Fitting an antibody to a DUF6894 domain

Charged side chains pay a price for leaving water, and a binder must offer them partners while also covering the nonpolar surface between them. That was the problem posed by the DUF6894 domain-containing protein of Rhizobium radiobacter, where the site mixed acidic and basic residues with valines and leucines across strands and loops. All structures and binding effects described here were estimated by computation and would need to be confirmed by experiment.

The target sequence: MPRYFFHVRDAEGLSVDTEGAMLSDDERACIEAVQAAREMLAEKILKNEVVDGAEFEVVRGDGVLVAKIPLKSVVRFE

The starting antibody Fv: VH: EVQLVESGGGLVQPGGSLRLSCAASGLSLSDNSLSWVRQAPGKGLEWVSVFWGDGTTYNADSVKGRFTISRDNSKNTLYLQMNSLRAEDTAVYYCARFNYYKGMDVWGQGTTVTVSS VL: DIQMTQSPSSLSASVGDRVTITCRASQSINNDVNWYQQKPGKAPKLLIYATKLLESGVPSRFSGSGSGTDFTLTISSLQPEDFAIYYCQEYDYNTNQITFGPGTKVDIK

Predicted structure:
């Protein structure tokens, strides 16, 4: 199983995930990142904090950038 | 512990071909991404090509169509096939491990390519 | 395509001086910049990654900062072993192009 790292980038820079998680593939890693982004966004909403360009950057153990997931992108408005 | 060793450099005439090798130890090429970077005499560093761990490759515009990066995982070796060589390709060619997040954290010592009549 | 420039192209400084090297991108970048040191006859060595994070084994007198178009490498107290050429580097994940700056030569007097 590859290891995936879930870094958080915001206006102050990059918050590094040093542990990562072992996941079966890139698709699973993206699903986990979307869930993490939803949780972080929900917490910011509850605290009345600004959601200002923050994003998860999913990096596989071989150094490949798998995805950038902006917190704003994980919400649906209809 | 982690080493990258380049080889295959030499003297070649314009229009000629040469294949460079980068032998890795202490890391698996199937689990890493590697790049070629060159440095002309007295000049700065110039990125040439990258082989990502997932098998995708990208070339700098200056070498697109002429250079091909490839990997043999069974030999733990990265290659750079250089065709249609020009005088401006004269440089020391480095192999480096590339990571989106950390850049090039491991470098070889380079192999010299000279393109001259 | 993003172009990188560096300023100054060369400098001379005394041991103990504070040295600042600037890297400038032709367009605002939202990605990080990495810094490398290269001594004569040697391969480059990573110093700083993610704009401000120190690579393992690199002395704490080195630091990085910046965002957008302007990035800096600072040596707080220059040492004799810091004679080298310093390169910045960016990666454009949209085009998968990697670009180095032209380098800054630091001479110790």
């Amino acid at each position: 199983m590859p290891r995936y790292f879930f870094h958080v980038r915001d206006a102050e820079g990059l918050s590094v995930d040093t542990e990562g998680a072992m996941l079966s593939d890139d698709e699973r890693a993206c699903i986990e990142a979307v869930q993490a982004a939803r949780e972080m966004l929900a917490e910011k909403i509850l605290k009345n904090e600004v959601v200002d360009g923050a994003e998860f950057e999913v990096v596989r153990g071989d150094g490949v950038l798998v995805a950038k997931i902006p917190l704003k992108s994980v919400v649906r408005f209809e | 512990e982690v080493q990258l060793v380049e080889s295959g450099g030499g003297l070649v005439q314009p229009g000629g071909s040469l294949r460079l090798s980068c032998a890795a130890s202490g890391l698996s090429l199937s689990d890493n991404s590697l790049s070629w970077v060159r440095q002309a005499p007295g000049k700065g560093l110039e990125w040439v090509s990258v082989f990502w761990g997932d098998g995708t490759t990208y070339n700098a515009d200056s070498v697109k169509g002429r250079f091909t990066i490839s990997r043999d995982n069974s030999k733990n070796t990265l290659y750079l096939q250089m065709n249609s060589l020009r005088a401006e390709d004269t440089a020391v060619y480095y192999c480096a491990r590339f990571n989106y997040y950390k850049g090039m954290d491991v470098w070889g010592q380079g192999t010299t390519v000279t393109v001259s009549s | 395509d993003i172009q990188m420039t560096q300023s100054p192209s060369s400098l001379s400084a005394s041991v103990g001086d504070r040295v600042t090297i600037t890297c400038r991108a032709s367009q605002s970048i939202n990605n990080d910049v990495n810094w490398y040191q290269q001594k004569p006859g040697k391969a480059p060595k990573l110093l700083i990654y993610a704009t401000k994070l120190l690579e393992s084994g690199v002395p704490s007198r080195f630091s990085g900062s910046g965002s957008g178009t302007d990035f800096t490498l600072t040596i707080s107290s220059l040492q004799p072993e810091d004679f080298a050429i310093y390169y910045c580097q960016e990666y454009d994940y949209n085009t998968n192009q990697i670009t180095f700056g032209p380098g800054t030569k630091v001479d110790i007097k």

Numbering runs sequentially along each chain, without an antibody scheme. Antibody residues are marked VH or VL, and unmarked residues belong to the target. Each mutant was made from the best design so far, called the reference, and compared with it. At the start, the VH loops met the target's Arg60 to Leu65 turn and the neighbouring strands, while the VL loops reached Arg9, Glu12, Leu65 and Lys68.

1. The first mutant had aspartate in place of VL Asn31, which hydrogen-bonded to Lys68, and serine in place of VL Tyr93, which lay against Leu65 and Lys68. Predicted binding was essentially unchanged, and the starting design remained the reference. The aspartate formed a salt bridge with Lys68, while the serine hardly reached either former partner. A gain in charge pairing may have offset lost packing, or both effects may have been small.

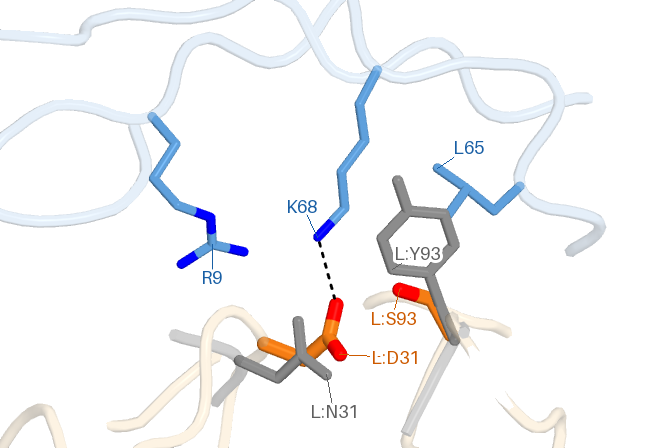
Serine in place of VL Tyr93 and aspartate in place of VL Asn31, with old side chains gray, new ones orange, and the target's Arg9, Leu65 and Lys68 blue. The close-ups each come from a single predicted structure, whose polar contacts are dashed; the description keeps to bonds found in a majority of the models.

2. Serine was put in place of VL Asp32, the CDR-L1 residue that formed a salt bridge with Arg9. The change was predicted to weaken binding and was dropped. No reliable bound arrangement emerged, but a short, neutral serine presumably could not compensate the arginine's charge as a carboxylate did.

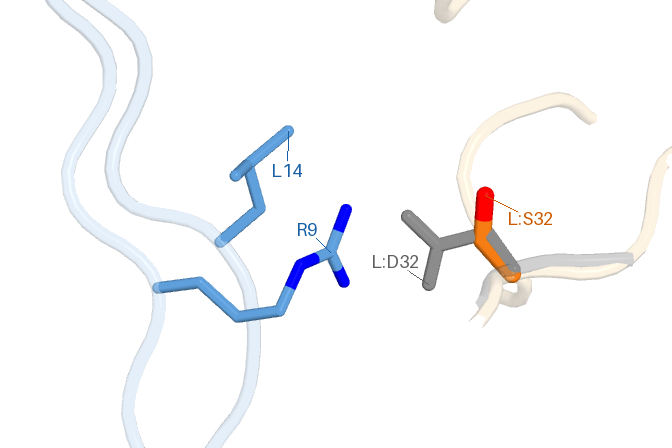
Serine in place of VL Asp32, overlaid on the reference pose near Arg9 and Leu14.

3. This mutant combined glutamine in place of VH Ser33 with tryptophan in place of VH Tyr100. The serine hydrogen-bonded to the backbone of Asp62. The tyrosine, in CDR-H3, packed against Glu57, Val59 and Leu65 and hydrogen-bonded to Glu57 and, backbone to backbone, to Gly63. The pair was predicted to weaken binding and was discarded. Its placement on the target was uncertain, and either larger side chain could have disturbed a close polar fit.

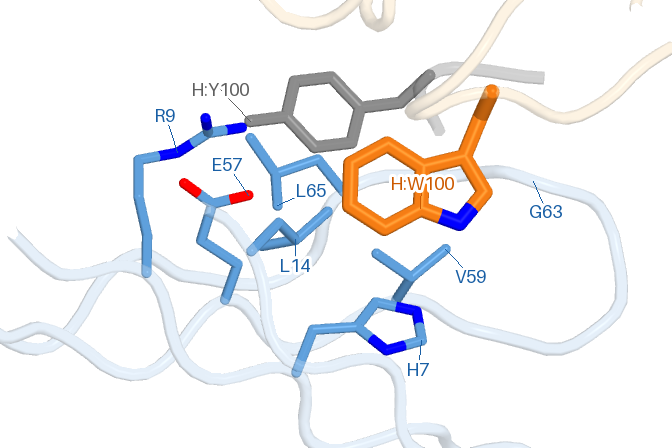
Tryptophan in place of VH Tyr100, with Glu57, Val59, Gly63 and Leu65 among the surrounding target residues.

4. Tyrosine went in place of VH Trp52, which rested on Gly63 and Val64, and valine in place of VH Tyr101, which covered His7, Leu14 and Val16. Together they were predicted to strengthen binding greatly, and this mutant became the reference. The new tyrosine kept Val64, and the valine kept His7 and Leu14. Hydrogen bonds involving backbone appeared from VH Gly53 to Asp62 and from VL Asn30 to Lys68, although VH Asp54 also drew near the like charge of Asp62. Smaller side chains may have let the loops settle closer, but neither change was tested alone.

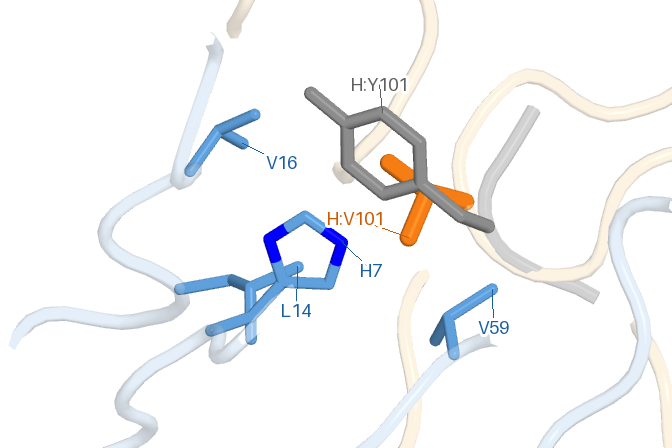
Valine in place of VH Tyr101, beside His7, Leu14, Val16 and Val59.

5. Next came glutamate in place of VH Asp54, which formed a salt bridge with Arg60 and a backbone hydrogen bond to Asp62, and leucine in place of VH Phe98, which only grazed Asp62 and Gly63. The mutant was predicted to weaken binding severely and was set aside. It could not be placed with confidence. Glutamate preserved the charge but may have held it too far out, or losing the phenylalanine may have reshaped CDR-H3.

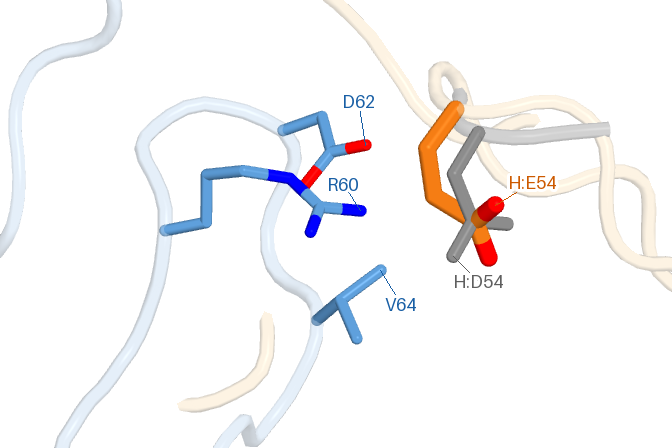
Glutamate in place of VH Asp54, near Arg60, Asp62 and Val64.

6. Isoleucine was tried in place of VH Tyr100, whose contacts spanned Glu57, Val59, Gly63 and Leu65. This single change was predicted to weaken binding greatly, so the tyrosine stayed. Isoleucine retained the packing on Val59 and Leu65 and the backbone bond to Gly63, but lost Glu57, and VH Val101 lost His7. Nonpolar bulk was evidently insufficient, probably because the site suited a flat ring ending in a hydroxyl.

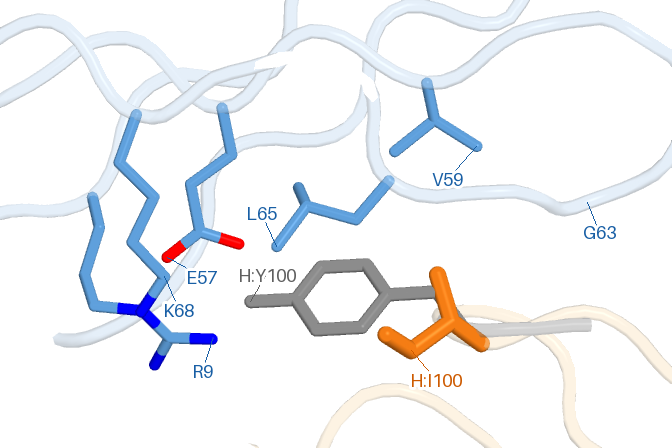
Isoleucine in place of VH Tyr100, with Arg9, Glu57, Val59, Gly63, Leu65 and Lys68.

7. Lysine in place of VH Asn99, which sat against Gly63, was paired with leucine in place of VL Asn30, which had backbone hydrogen bonds with Arg9 and Lys68. Binding was predicted to weaken sharply, and neither change was kept. The model offered no dependable complex. A long, charged side chain may have fitted poorly against the glycine, or leucine may have upset a polar part of CDR-L1.

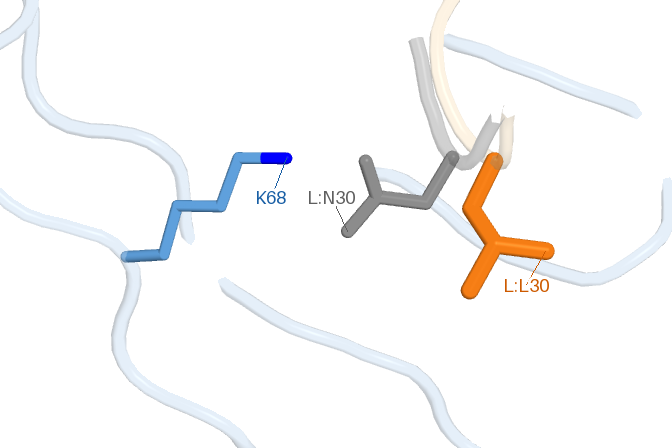
Leucine in place of VL Asn30, overlaid on the reference pose near Lys68.

8. Glycine was put in place of VL Asn31, which by then hydrogen-bonded to Arg9, and glutamine in place of VL Glu55, which had no lasting contact with the target. The pair was predicted to strengthen binding and became the reference. The glycine scarcely touched Arg9 and the glutamine made no stable contact, so the contacts did not explain the gain. Backbone freedom in CDR-L1 or the removal of a negative charge could have contributed.

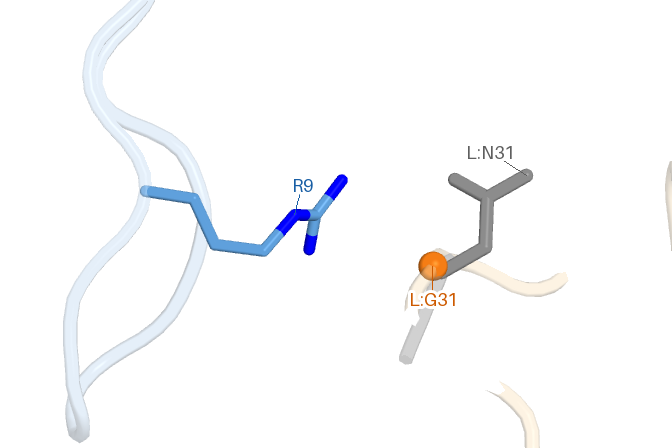
Glycine in place of VL Asn31, next to Arg9.

9. This mutant carried tryptophan in place of VH Asn99, the neighbour of Gly63, and serine in place of VL Asp32, the partner of Arg9. It was predicted to weaken binding greatly and was rejected. No trustworthy pose was found. The serine had already been unfavourable alone, and the bulky indole may have added crowding at the target's turn.

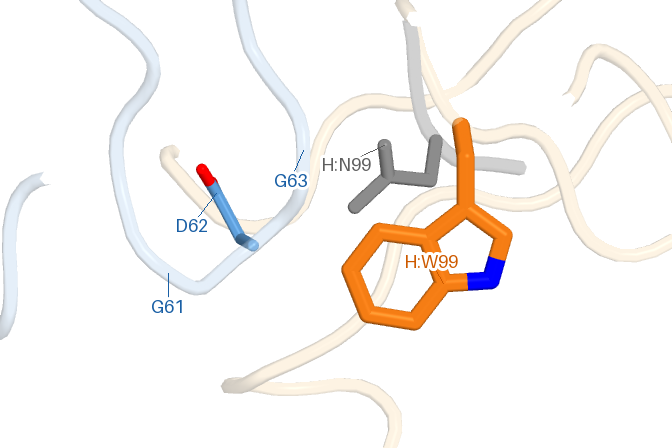
Tryptophan in place of VH Asn99, facing Gly61, Asp62 and Gly63.

10. In CDR-H2, proline went in place of VH Gly53 and tyrosine in place of VH Asp54. Both old residues made backbone hydrogen bonds to Asp62, and the aspartate also paired with Arg60. These changes were predicted to weaken binding drastically, and the reference stood. The bound geometry was uncertain, but either was a plausible cause: proline restricts the backbone and lacks an amide hydrogen, and tyrosine cannot form a salt bridge.

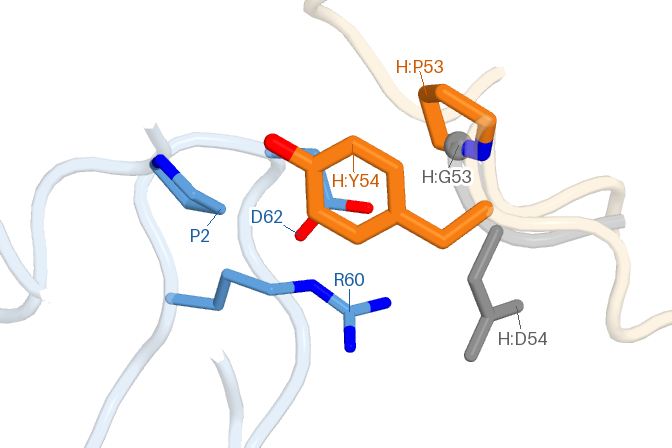
Tyrosine in place of VH Asp54 and proline in place of VH Gly53, with Pro2, Arg60 and Asp62.

11. Tyrosine in place of VL Asp32 put an aromatic ring where the salt bridge to Arg9 had been. It was predicted to weaken binding greatly and was not retained. The ring packed against Arg9, Leu14 and Glu57 and hydrogen-bonded to Glu57, but VH Tyr100 lost Val59 and VL Tyr93 lost a hydrogen bond to the Val66 backbone. Together with the serine result, this suggested that the negative charge mattered more than added surface.

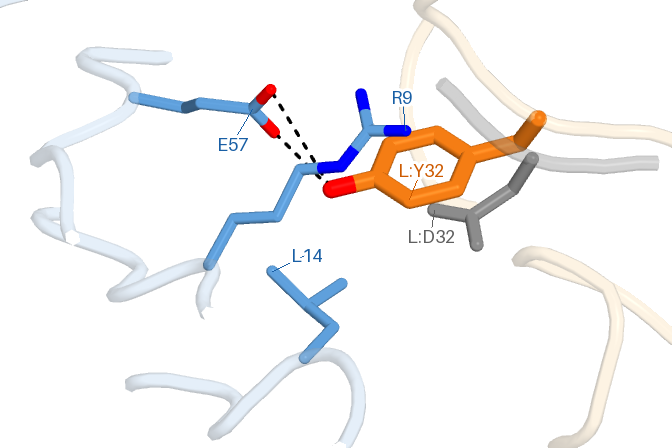
Tyrosine in place of VL Asp32, among Arg9, Leu14 and Glu57.

12. Threonine was placed at VH Asn99, which contacted Gly63, with aspartate in place of VL Gly31, which only brushed Arg9. The combination was predicted to weaken binding, so it was dropped. Threonine still packed against Gly63. The aspartate formed a salt bridge with Lys68 but also approached Glu57, and that repulsion may have cancelled the benefit. As in mutant 1, this salt bridge brought no net gain, though the threonine's share was unknown.

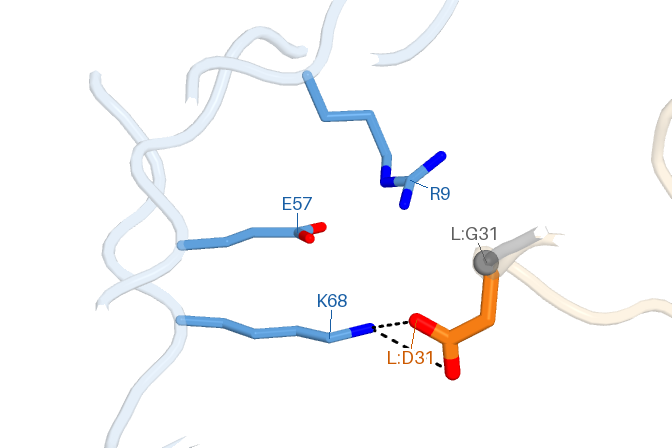
Aspartate in place of VL Gly31, with Arg9, Glu57 and Lys68.

13. Phenylalanine was then tried in place of VL Gly31, at the edge of Arg9. The change was predicted to weaken binding, and glycine was kept. The ring found no consistent partner, and VL Tyr93 lost its hydrogen bond to the Val66 backbone. The larger residue may have shifted the VL loops while burying nothing useful.

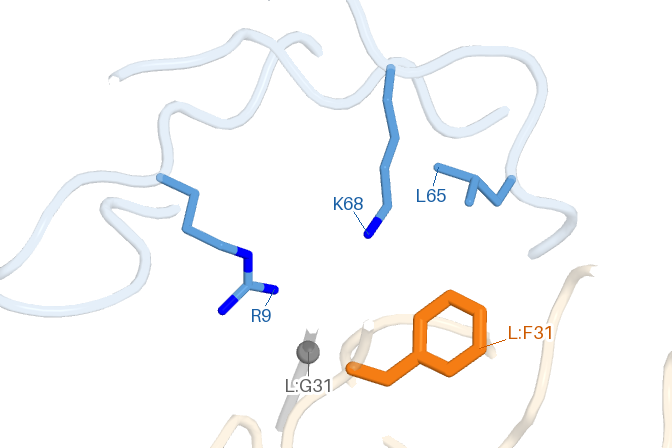
Phenylalanine in place of VL Gly31, shown with Arg9, Leu65 and Lys68.

14. In CDR-L2, phenylalanine went in place of VL Leu53, which just reached Val16. This was predicted to strengthen binding, and the mutant became the reference. The ring packed against Val16, and VH Tyr100 gained a hydrogen bond to Arg9. The likely benefit was cover for a nonpolar residue that VH position 101 had stopped contacting in mutant 4.

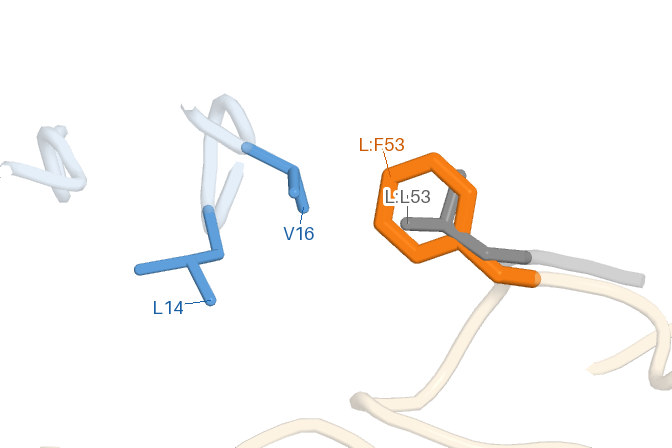
Phenylalanine in place of VL Leu53, beside Leu14 and Val16.

15. Alanine was put in place of VH Val101, which packed against His7 and Leu14. Binding was predicted to weaken, and valine remained. The lone methyl group made only marginal contact with either residue. Since the original tyrosine had given way to valine in a favourable pair, this position seemed to suit an intermediate size.

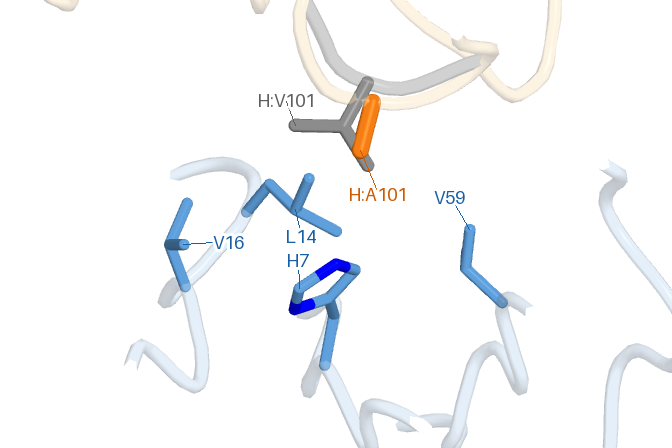
Alanine in place of VH Val101, with His7, Leu14, Val16 and Val59.

16. Histidine in place of VH Gly53, whose backbone bonded to Asp62, was combined with lysine in place of VL Asn30, which now hydrogen-bonded to the target's Glu55 and had a backbone bond with Lys68. The mutant was predicted to weaken binding severely and was discarded. Its pose was unreliable. Histidine may have crowded CDR-H2, or the lysine may have been repelled by Arg9 and Lys68.

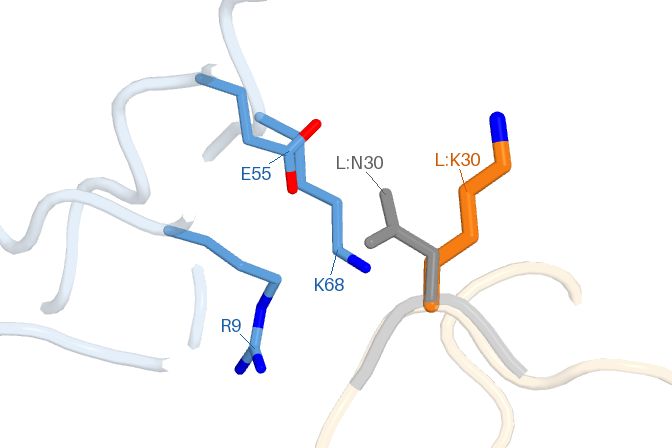
Lysine in place of VL Asn30, overlaid on the reference pose near the target's Arg9, Glu55 and Lys68.

17. Tyrosine went in place of VH Asn32, which lightly touched Asp62, and isoleucine in place of VL Tyr93, which packed along Leu65, Val66 and Lys68 and hydrogen-bonded to the Val66 backbone. The pair was predicted to weaken binding greatly and was not adopted. The new tyrosine remained peripheral, and isoleucine kept Leu65 and Lys68 but lost Val66. VH Tyr100 exchanged its hydrogen bond to Arg9 for one to Lys68, and VH Asp54 moved away from Asp62. Losing Val66 may have mattered, although serine at VL 93 had been tolerated in mutant 1, before that contact appeared.

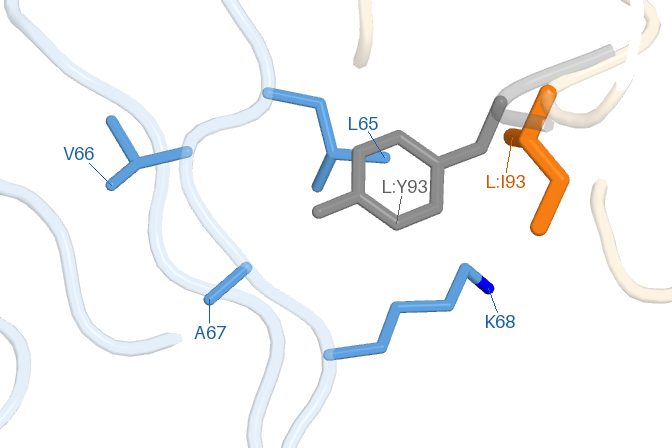
Isoleucine in place of VL Tyr93, alongside Leu65, Val66, Ala67 and Lys68.

18. Phenylalanine in place of VH Asn99, next to Gly63, came with glutamine in place of VL Asn30, the partner of the target's Glu55 and Lys68. The changes were predicted to weaken binding sharply, leaving the reference as it was. No convincing complex was obtained. The ring may have been too large, or the longer amide may have missed its partner.

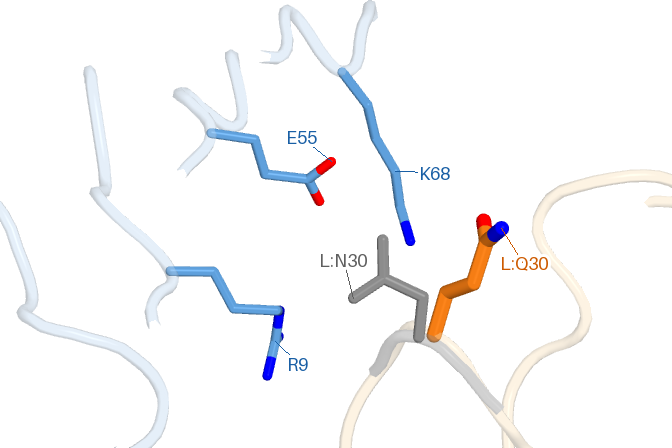
Glutamine in place of VL Asn30, overlaid on the reference pose with the target's Arg9, Glu55 and Lys68.

The best design was mutant 14, which carried VH Tyr52 and Val101 with VL Gly31, Phe53 and Gln55. It was predicted to bind far more strongly than the starting antibody, and its interface was modelled with confidence.

The final sequence: VH: EVQLVESGGGLVQPGGSLRLSCAASGLSLSDNSLSWVRQAPGKGLEWVSVFYGDGTTYNADSVKGRFTISRDNSKNTLYLQMNSLRAEDTAVYYCARFNYVKGMDVWGQGTTVTVSS VL: DIQMTQSPSSLSASVGDRVTITCRASQSINGDVNWYQQKPGKAPKLLIYATKFLQSGVPSRFSGSGSGTDFTLTISSLQPEDFAIYYCQEYDYNTNQITFGPGTKVDIK

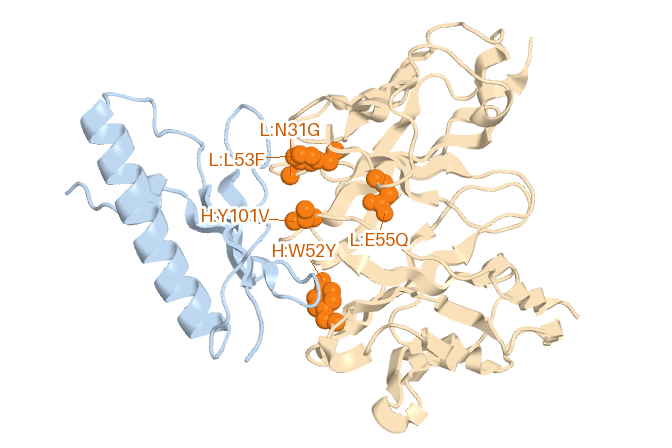
The final complex, with the target pale blue, the antibody pale orange and side chains that differ from the start as orange spheres.

The predictions favoured a polar core with closely fitted nonpolar contacts around it. Single changes gave the clearest evidence: a carboxylate at VL 32 for Arg9, a tyrosine at VH 100 to reach Glu57 across Val59 and Leu65, a medium nonpolar side chain at VH 101 for His7 and Leu14, and an aromatic ring at VL 53 for Val16. At VL 31, glycine was preferred to phenylalanine.

Paired changes gave less certain support to the rest. The target's Arg60 to Val64 turn was best met by VH Ser33, Tyr52, Gly53, Asp54 and Asn99, which supplied backbone hydrogen bonds, a short acidic partner for Arg60 and a ring against Val64. VL Asn30 and Tyr93 held the region around Lys68. The predictions argued against removing the partners of Arg9 or Arg60, enlarging residues that lay close to the turn, and adding a charge without regard to its like-charged neighbours.